The binder covers a surface of a bacterial RelE/ParE family toxin, from a type II toxin-antitoxin system, where the target's first strand lies beside two helices and near the end of its chain. Nonpolar side chains share this surface with charged groups and exposed backbone. The binder is a 69-residue minibinder with two helices.

Target sequence: MFTVIFHDEAEKEFTALPAAIRAKMARLLMKLEANPRQLREPDTKPLGNGLFEIRTMGADIARGIWVYQSGERIFLLRIFIKKSPKTPPAEIDQALRRLKEMQDEI

Starting binder sequence: SRPARRKARRLERMRRSTELRFSVGHGLYVDMVQSGNLDEARRFLPKFIRARNAFINARRTEQEFLASQ

All structures here are computed, and each edit's effect is inferred from a model's assessment of the interface, not measured. Each candidate is built on the baseline, the best design so far, and compared with it.

## Candidate 1: position 21

The edit is R to H at position 21, and predicted binding is essentially unchanged. On the binder's first helix, R21 forms a salt bridge with target E33. Histidine hydrogen-bonds to E33 instead and also touches target V4 and F6, while binder R10 loses target I106. These gains and losses may offset one another. The starting design remains the baseline.

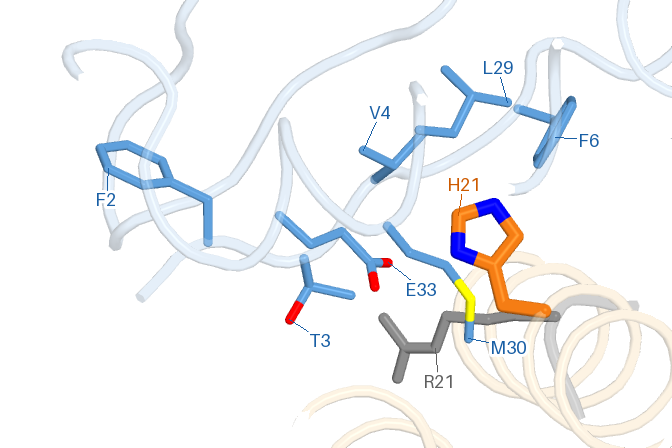
R to H at position 21, with the old side chain gray, the new one orange, and target residues including V4, F6 and E33 blue. The close-ups each come from a single predicted structure, whose polar contacts are dashed; only those that persist from model to model count as bonds in the text.

## Candidate 2: positions 14 and 17

Combining M to H at position 14 with S to M at position 17 greatly reduces predicted binding. Both baseline residues face the target's strand: M14 rests against its T3 and I5, and S17 touches I5 and hydrogen-bonds to the backbone of F6. The candidate cannot be placed reliably, so its contacts are unknown. Methionine may crowd the strand, but either edit could be responsible.

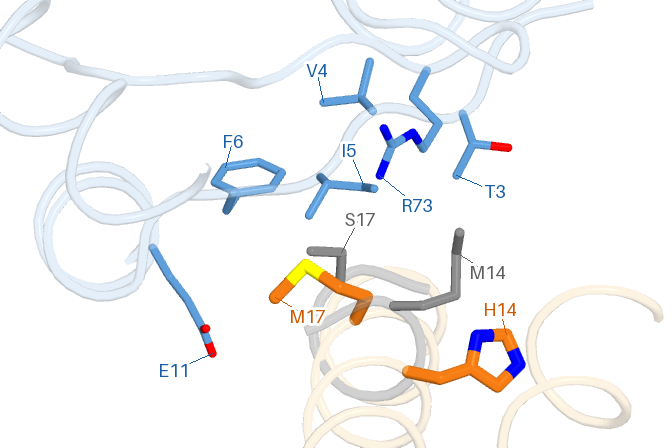
M to H at position 14 and S to M at position 17, beside target T3, I5 and F6.

## Candidate 3: positions 13 and 20

R to H at position 13, with L to S at position 20, is strongly disfavored by the calculation. Binder R13 forms salt bridges with target D8 and E105, and L20 lies against target F6 and F14. Again no dependable bound structure emerges. Histidine is shorter than arginine and mostly neutral, and serine offers aromatic rings little surface, so both edits plausibly cost something.

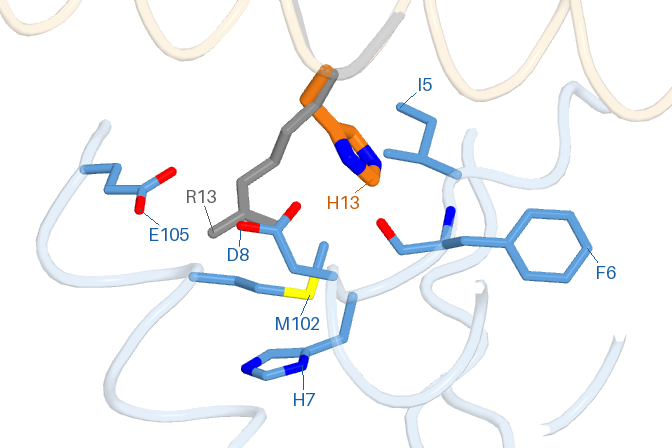
R to H at position 13, overlaid on the baseline's pose near target I5, D8 and E105.

## Candidate 4: position 21

With R to L at position 21, predicted binding is greatly improved. The salt bridge to target E33 disappears, and leucine settles among target F6, A26 and L29. These residues form a nonpolar patch between strand and helix, which probably suits a compact hydrocarbon better than a long, charged side chain. An exposed salt bridge competes with water and can be worth less than such burial. This candidate becomes the baseline.

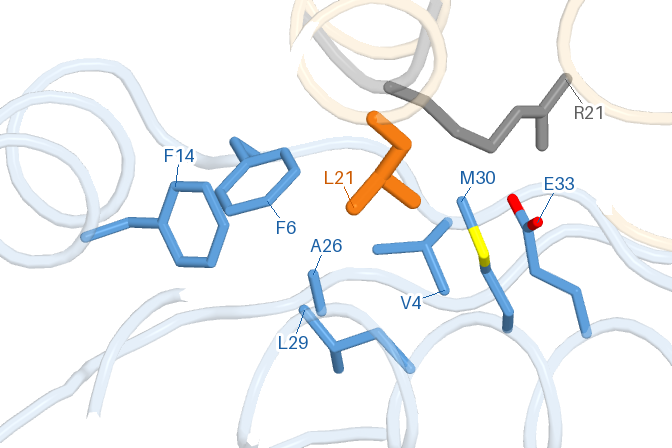
R to L at position 21, with target F6, A26, L29 and E33.

## Candidate 5: positions 10 and 54

R to L at position 10 and A to K at position 54 together improve predicted binding. L10 keeps arginine's contact with target I106 and adds target R73, where a positive neighbor may have been unwelcome. On the second helix, A54 has no consistent partner, whereas K54 hydrogen-bonds to target T3 and the F2 backbone and forms a salt bridge with target E33.

Binder R6 and R9 also gain hydrogen bonds to the backbone at the target's far end, while R13 loses target M102. The benefit cannot be assigned to either edit alone, and both enter the baseline.

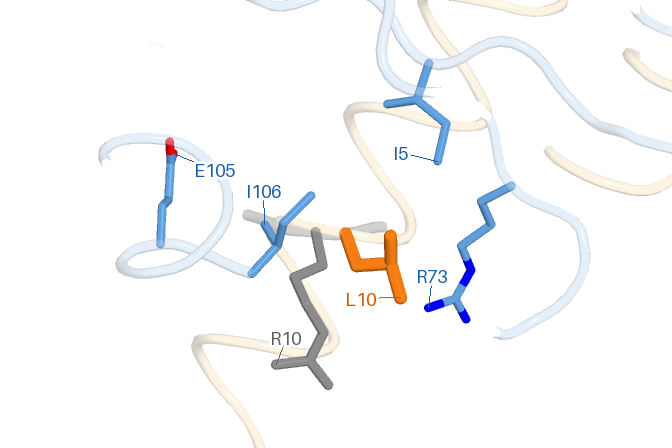
R to L at position 10, near target R73 and I106.

## Candidate 6: positions 28 and 45

L to M at position 28 plus L to G at position 45 leaves predicted binding about the same. Methionine meets target A23 and R27, as leucine does, and position 45 has no persistent target contact in either form. Binder L21 gains target M30 while V24 loses target A26. Neither edit is kept.

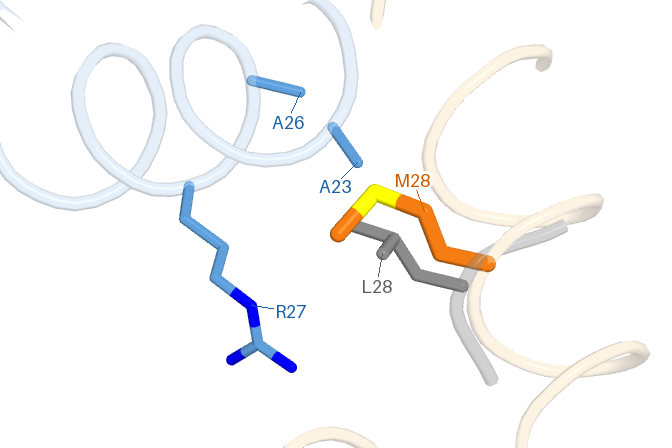
L to M at position 28, beside target A23, A26 and R27.

## Candidate 7: position 28

On its own, L to M at position 28 is neutral in the calculation. The contacts with target A23 and R27 persist, and binder L21 again picks up target M30. The two similarly sized nonpolar side chains seem interchangeable here, and the baseline keeps leucine.

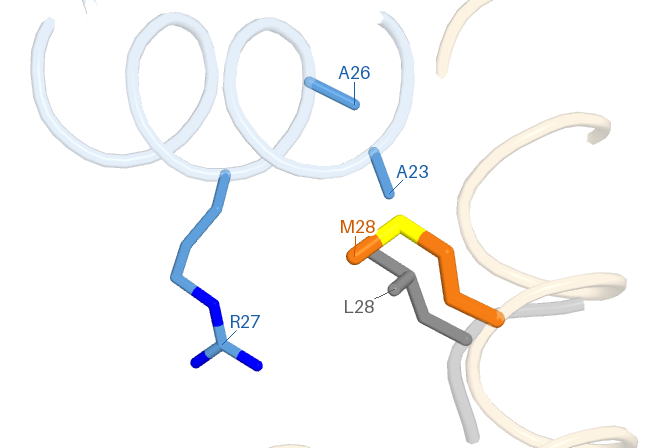
Target A23, A26 and R27 around the edit of L to M at position 28.

## Candidate 8: positions 20 and 54

The edits are L to F at position 20 and K to R at position 54, and predicted binding is reduced. F20 retains target F6 and F14 and adds E11, while R54 preserves lysine's hydrogen bonds and salt bridge. Nearby, however, binder S17 no longer lies against target F6, and binder L21 and V24 both lose target A26. The first helix may sit less snugly, though which edit shifts it is unresolved.

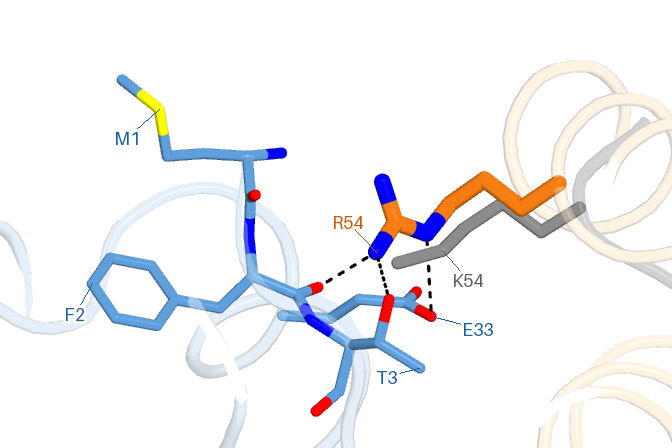
K to R at position 54, with target F2, T3 and E33.

## Candidate 9: positions 6 and 9

R to M at position 6 and R to H at position 9 make no appreciable difference to predicted binding. The arginines, early in the first helix, hydrogen-bond to the backbone of target Q103, D104 and E105. Their replacements simply lean on the target, M6 on E105 and I106 and H9 on E105. Those hydrogen bonds appear dispensable, and the baseline stands.

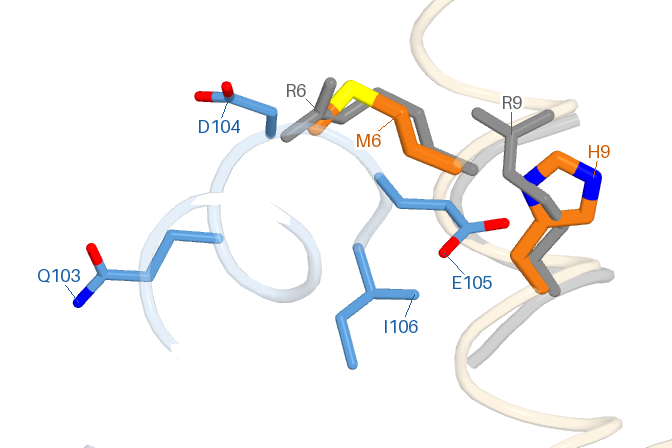
R to M at position 6 and R to H at position 9, beside target Q103 through I106.

## Candidate 10: position 45

With L to G at position 45 alone, predicted binding holds level. Neither side of the swap gives this second-helix position a lasting target contact. Glycine generally destabilizes helices, a cost that an assessment of the interface may miss. The edit is not carried forward.

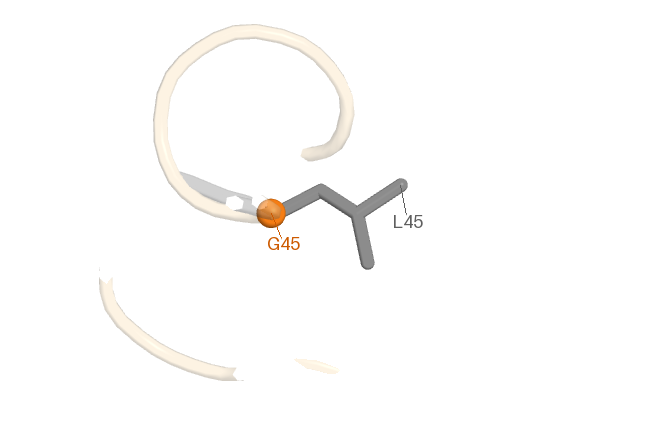
L to G at position 45, with no target residue near enough to draw.

## Candidate 11: positions 21 and 32

Pairing L to A at position 21 with M to R at position 32 sharply reduces predicted binding. Alanine gives up target F6, A26 and L29 and only grazes M30. Binder M32 brushes target R27, and arginine there brings like charges together. The backbone hydrogen bonds from binder R6 and R9 also vanish. An underfilled patch and charge repulsion are both reasonable explanations.

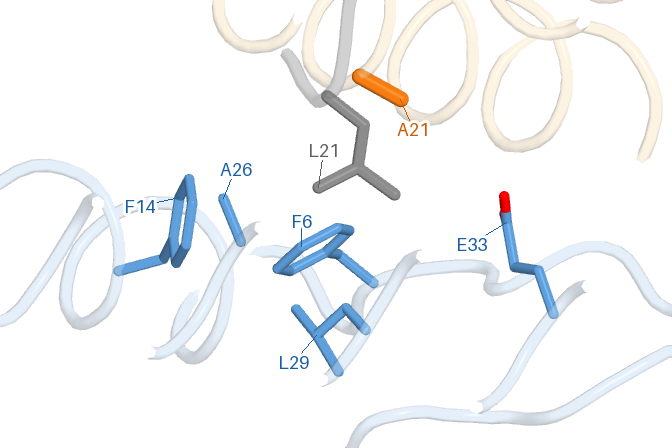
L to A at position 21, with target F6, A26 and L29.

## Candidate 12: positions 21 and 39

L to I at position 21, with D to E at position 39, is neither favored nor disfavored by the calculation. Isoleucine keeps target F6 and L29 and trades A26 for V4 and M30, apparently filling the patch about as well. Position 39 has no regular partner before or after, and binder K54 loses its salt bridge to target E33. The baseline stays.

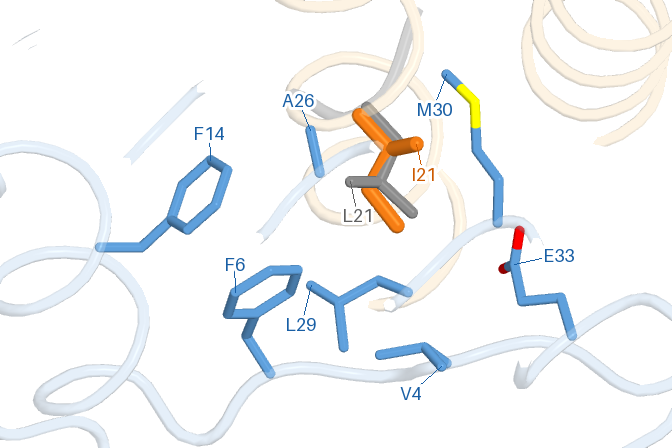
L to I at position 21, among target V4, F6, L29 and M30.

## Candidate 13: positions 17 and 20

Together, S to F at position 17 and L to V at position 20 reduce predicted binding. F17 reaches target V4, F6 and L29 but lacks serine's hydrogen bond to the F6 backbone. V20 still meets target F6 and F14, while binder K54 loses its hydrogen bonds to target F2 and T3. A bulky ring may disturb the fit along the strand, although the smaller valine could contribute.

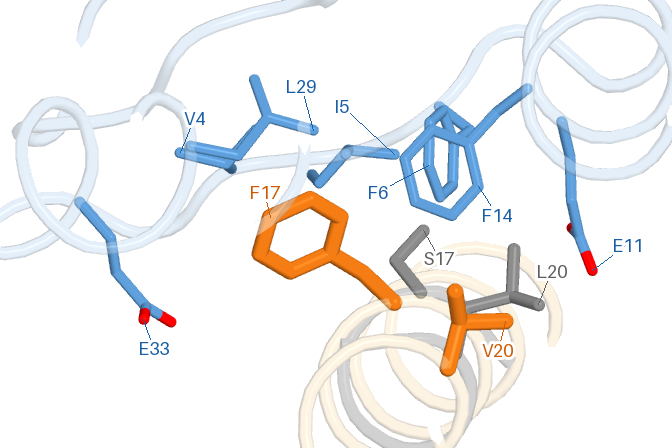
S to F at position 17 and L to V at position 20, near target V4, F6, F14 and L29.

## Candidate 14: positions 21 and 54

After L to I at position 21 and K to L at position 54, predicted binding is unchanged. Isoleucine again covers the patch around target F6 and L29. L54 replaces lysine's polar bonds with simple contact against target M1 and E33. Elsewhere, binder R50 gains target A34, L28 loses target R27, and R13 loses a hydrogen bond to target F6. Lysine thus seems replaceable in this setting, but neither edit is adopted.

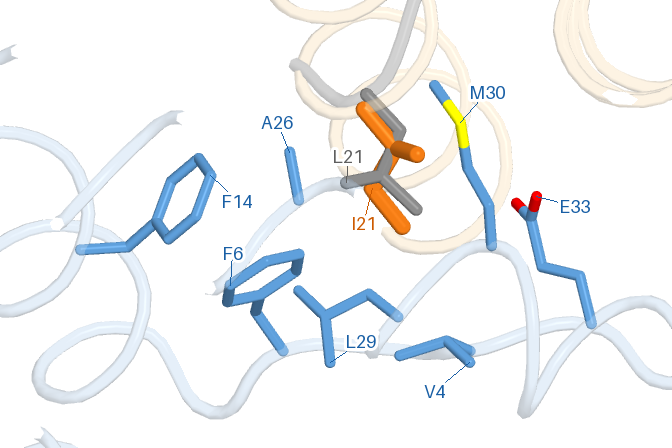
L to I at position 21, with target F6, L29, M30 and E33.

## Candidate 15: positions 6 and 51

R to K at position 6 and A to L at position 51 leave predicted binding where it is. K6 touches target E105 and I106 without arginine's backbone hydrogen bonds. L51 makes fuller contact with target M30, which alanine only skims, while binder L28 loses target R27. The added nonpolar surface brings no net gain, so the baseline is retained.

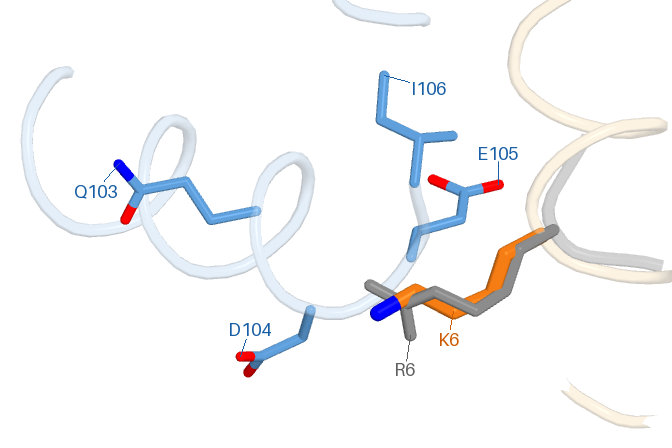
R to K at position 6, beside target Q103, D104, E105 and I106.

## Candidate 16: positions 13 and 17

The combination of R to N at position 13 and S to V at position 17 is disfavored by the calculation. N13 keeps target I5 and a hydrogen bond to the F6 backbone but forfeits the salt bridges to target D8 and E105. V17 touches F6 with no hydroxyl to bond to it. Binder L20 also slips from target F6 toward T15. Either loss of polar bonding could account for the decline.

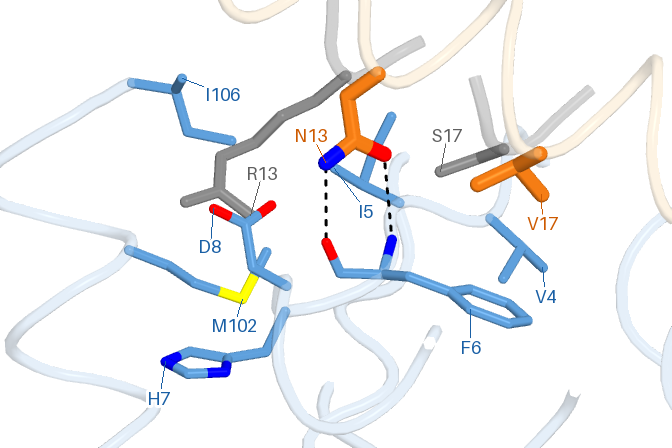
R to N at position 13 and S to V at position 17, with target I5, F6 and D8.

## Candidate 17: position 20

L to W at position 20 has no clear effect on predicted binding. Tryptophan leaves target F6, keeps F14, adds T15 and hydrogen-bonds to E11. This site seems to have room for a large ring with alternative contacts, so size at position 20 alone is unlikely to explain candidate 8. Leucine stays in the baseline.

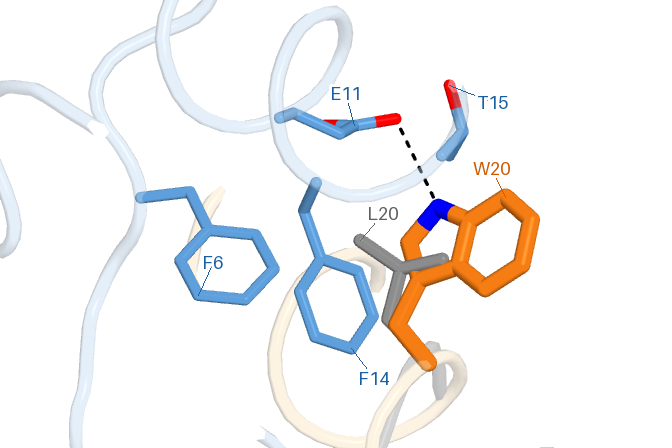
L to W at position 20, near target F6, E11, F14 and T15.

## Candidate 18: position 40

With E to Q at position 40, predicted binding is much the same. E40, on the second helix, forms a salt bridge with target R27, whereas neutral glutamine makes only glancing contact. The charge pair appears to contribute little, and the edit is not kept.

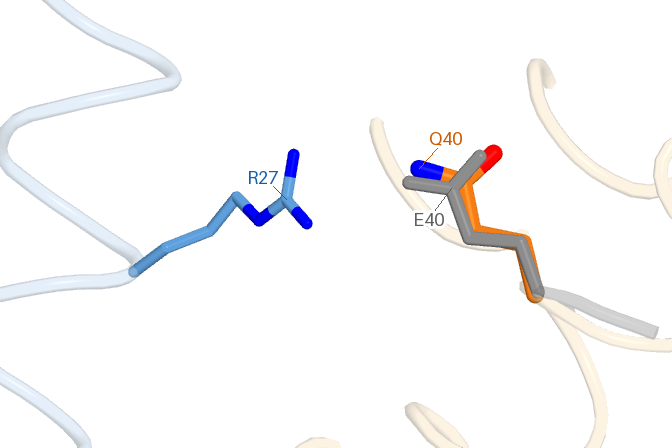
E to Q at position 40, beside target R27.

## Candidate 19: position 21

The edit L to W at position 21 greatly reduces predicted binding. Tryptophan touches leucine's partners, target F6, A26 and L29, plus V4 and M30. Yet binder S17 no longer nestles against target I5 and F6, and V24 loses target A26. The ring is probably too large, propping its neighbors away from the surface.

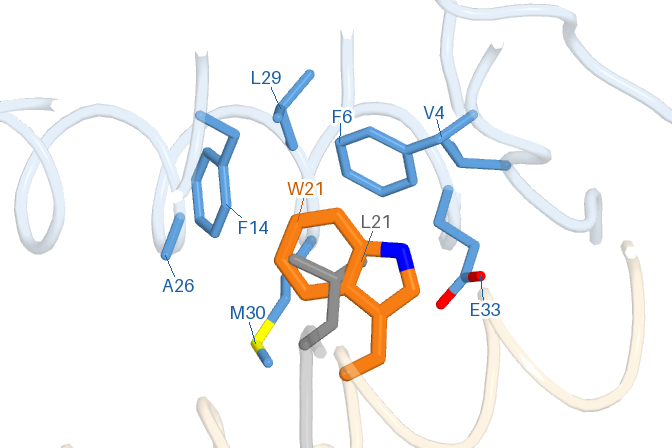
L to W at position 21, among target V4, F6, A26, L29 and M30.

## The resulting design and what the target wants

The best design is candidate 5, whose predicted binding is greatly improved over the start. It carries R to L at position 10, R to L at position 21 and A to K at position 54.

Final binder sequence: SRPARRKARLLERMRRSTELLFSVGHGLYVDMVQSGNLDEARRFLPKFIRARNKFINARRTEQEFLASQ

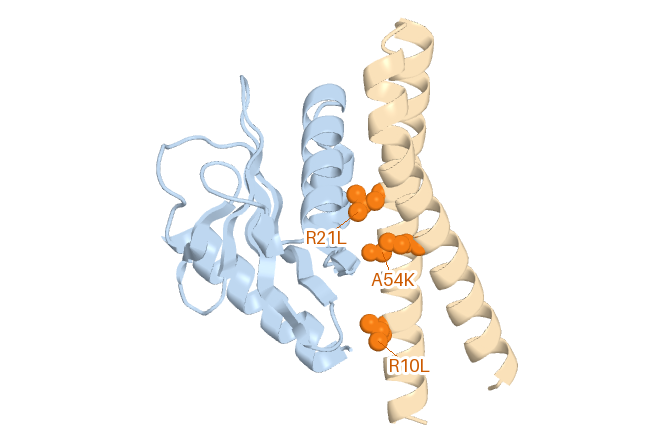
The final complex, with the target pale blue, the binder pale orange, and the edited side chains L10, L21 and K54 as orange spheres.

Above all, the predictions favor a medium-sized aliphatic side chain, leucine or isoleucine, at binder position 21 against target F6 and L29. Beside it, position 20 accepts leucine or tryptophan against target F14. They also appear to favor a small hydrogen-bonding serine at position 17, against the strand's backbone, and arginine at position 13, between target D8 and E105, though this evidence comes only from paired edits. Binder L10 and K54 are favored as a pair, with no proof that lysine is essential. Positions 6, 9, 28, 39, 40, 45 and 51 tolerate the substitutions tried.

The predictions argue against arginine, histidine or tryptophan at position 21. Less certainly, they argue against alanine there, bulk at position 17, small side chains at position 20, and a positive charge at position 32 beside target R27. The favored binder fills the nonpolar patch while keeping its first helix close to the target's strand.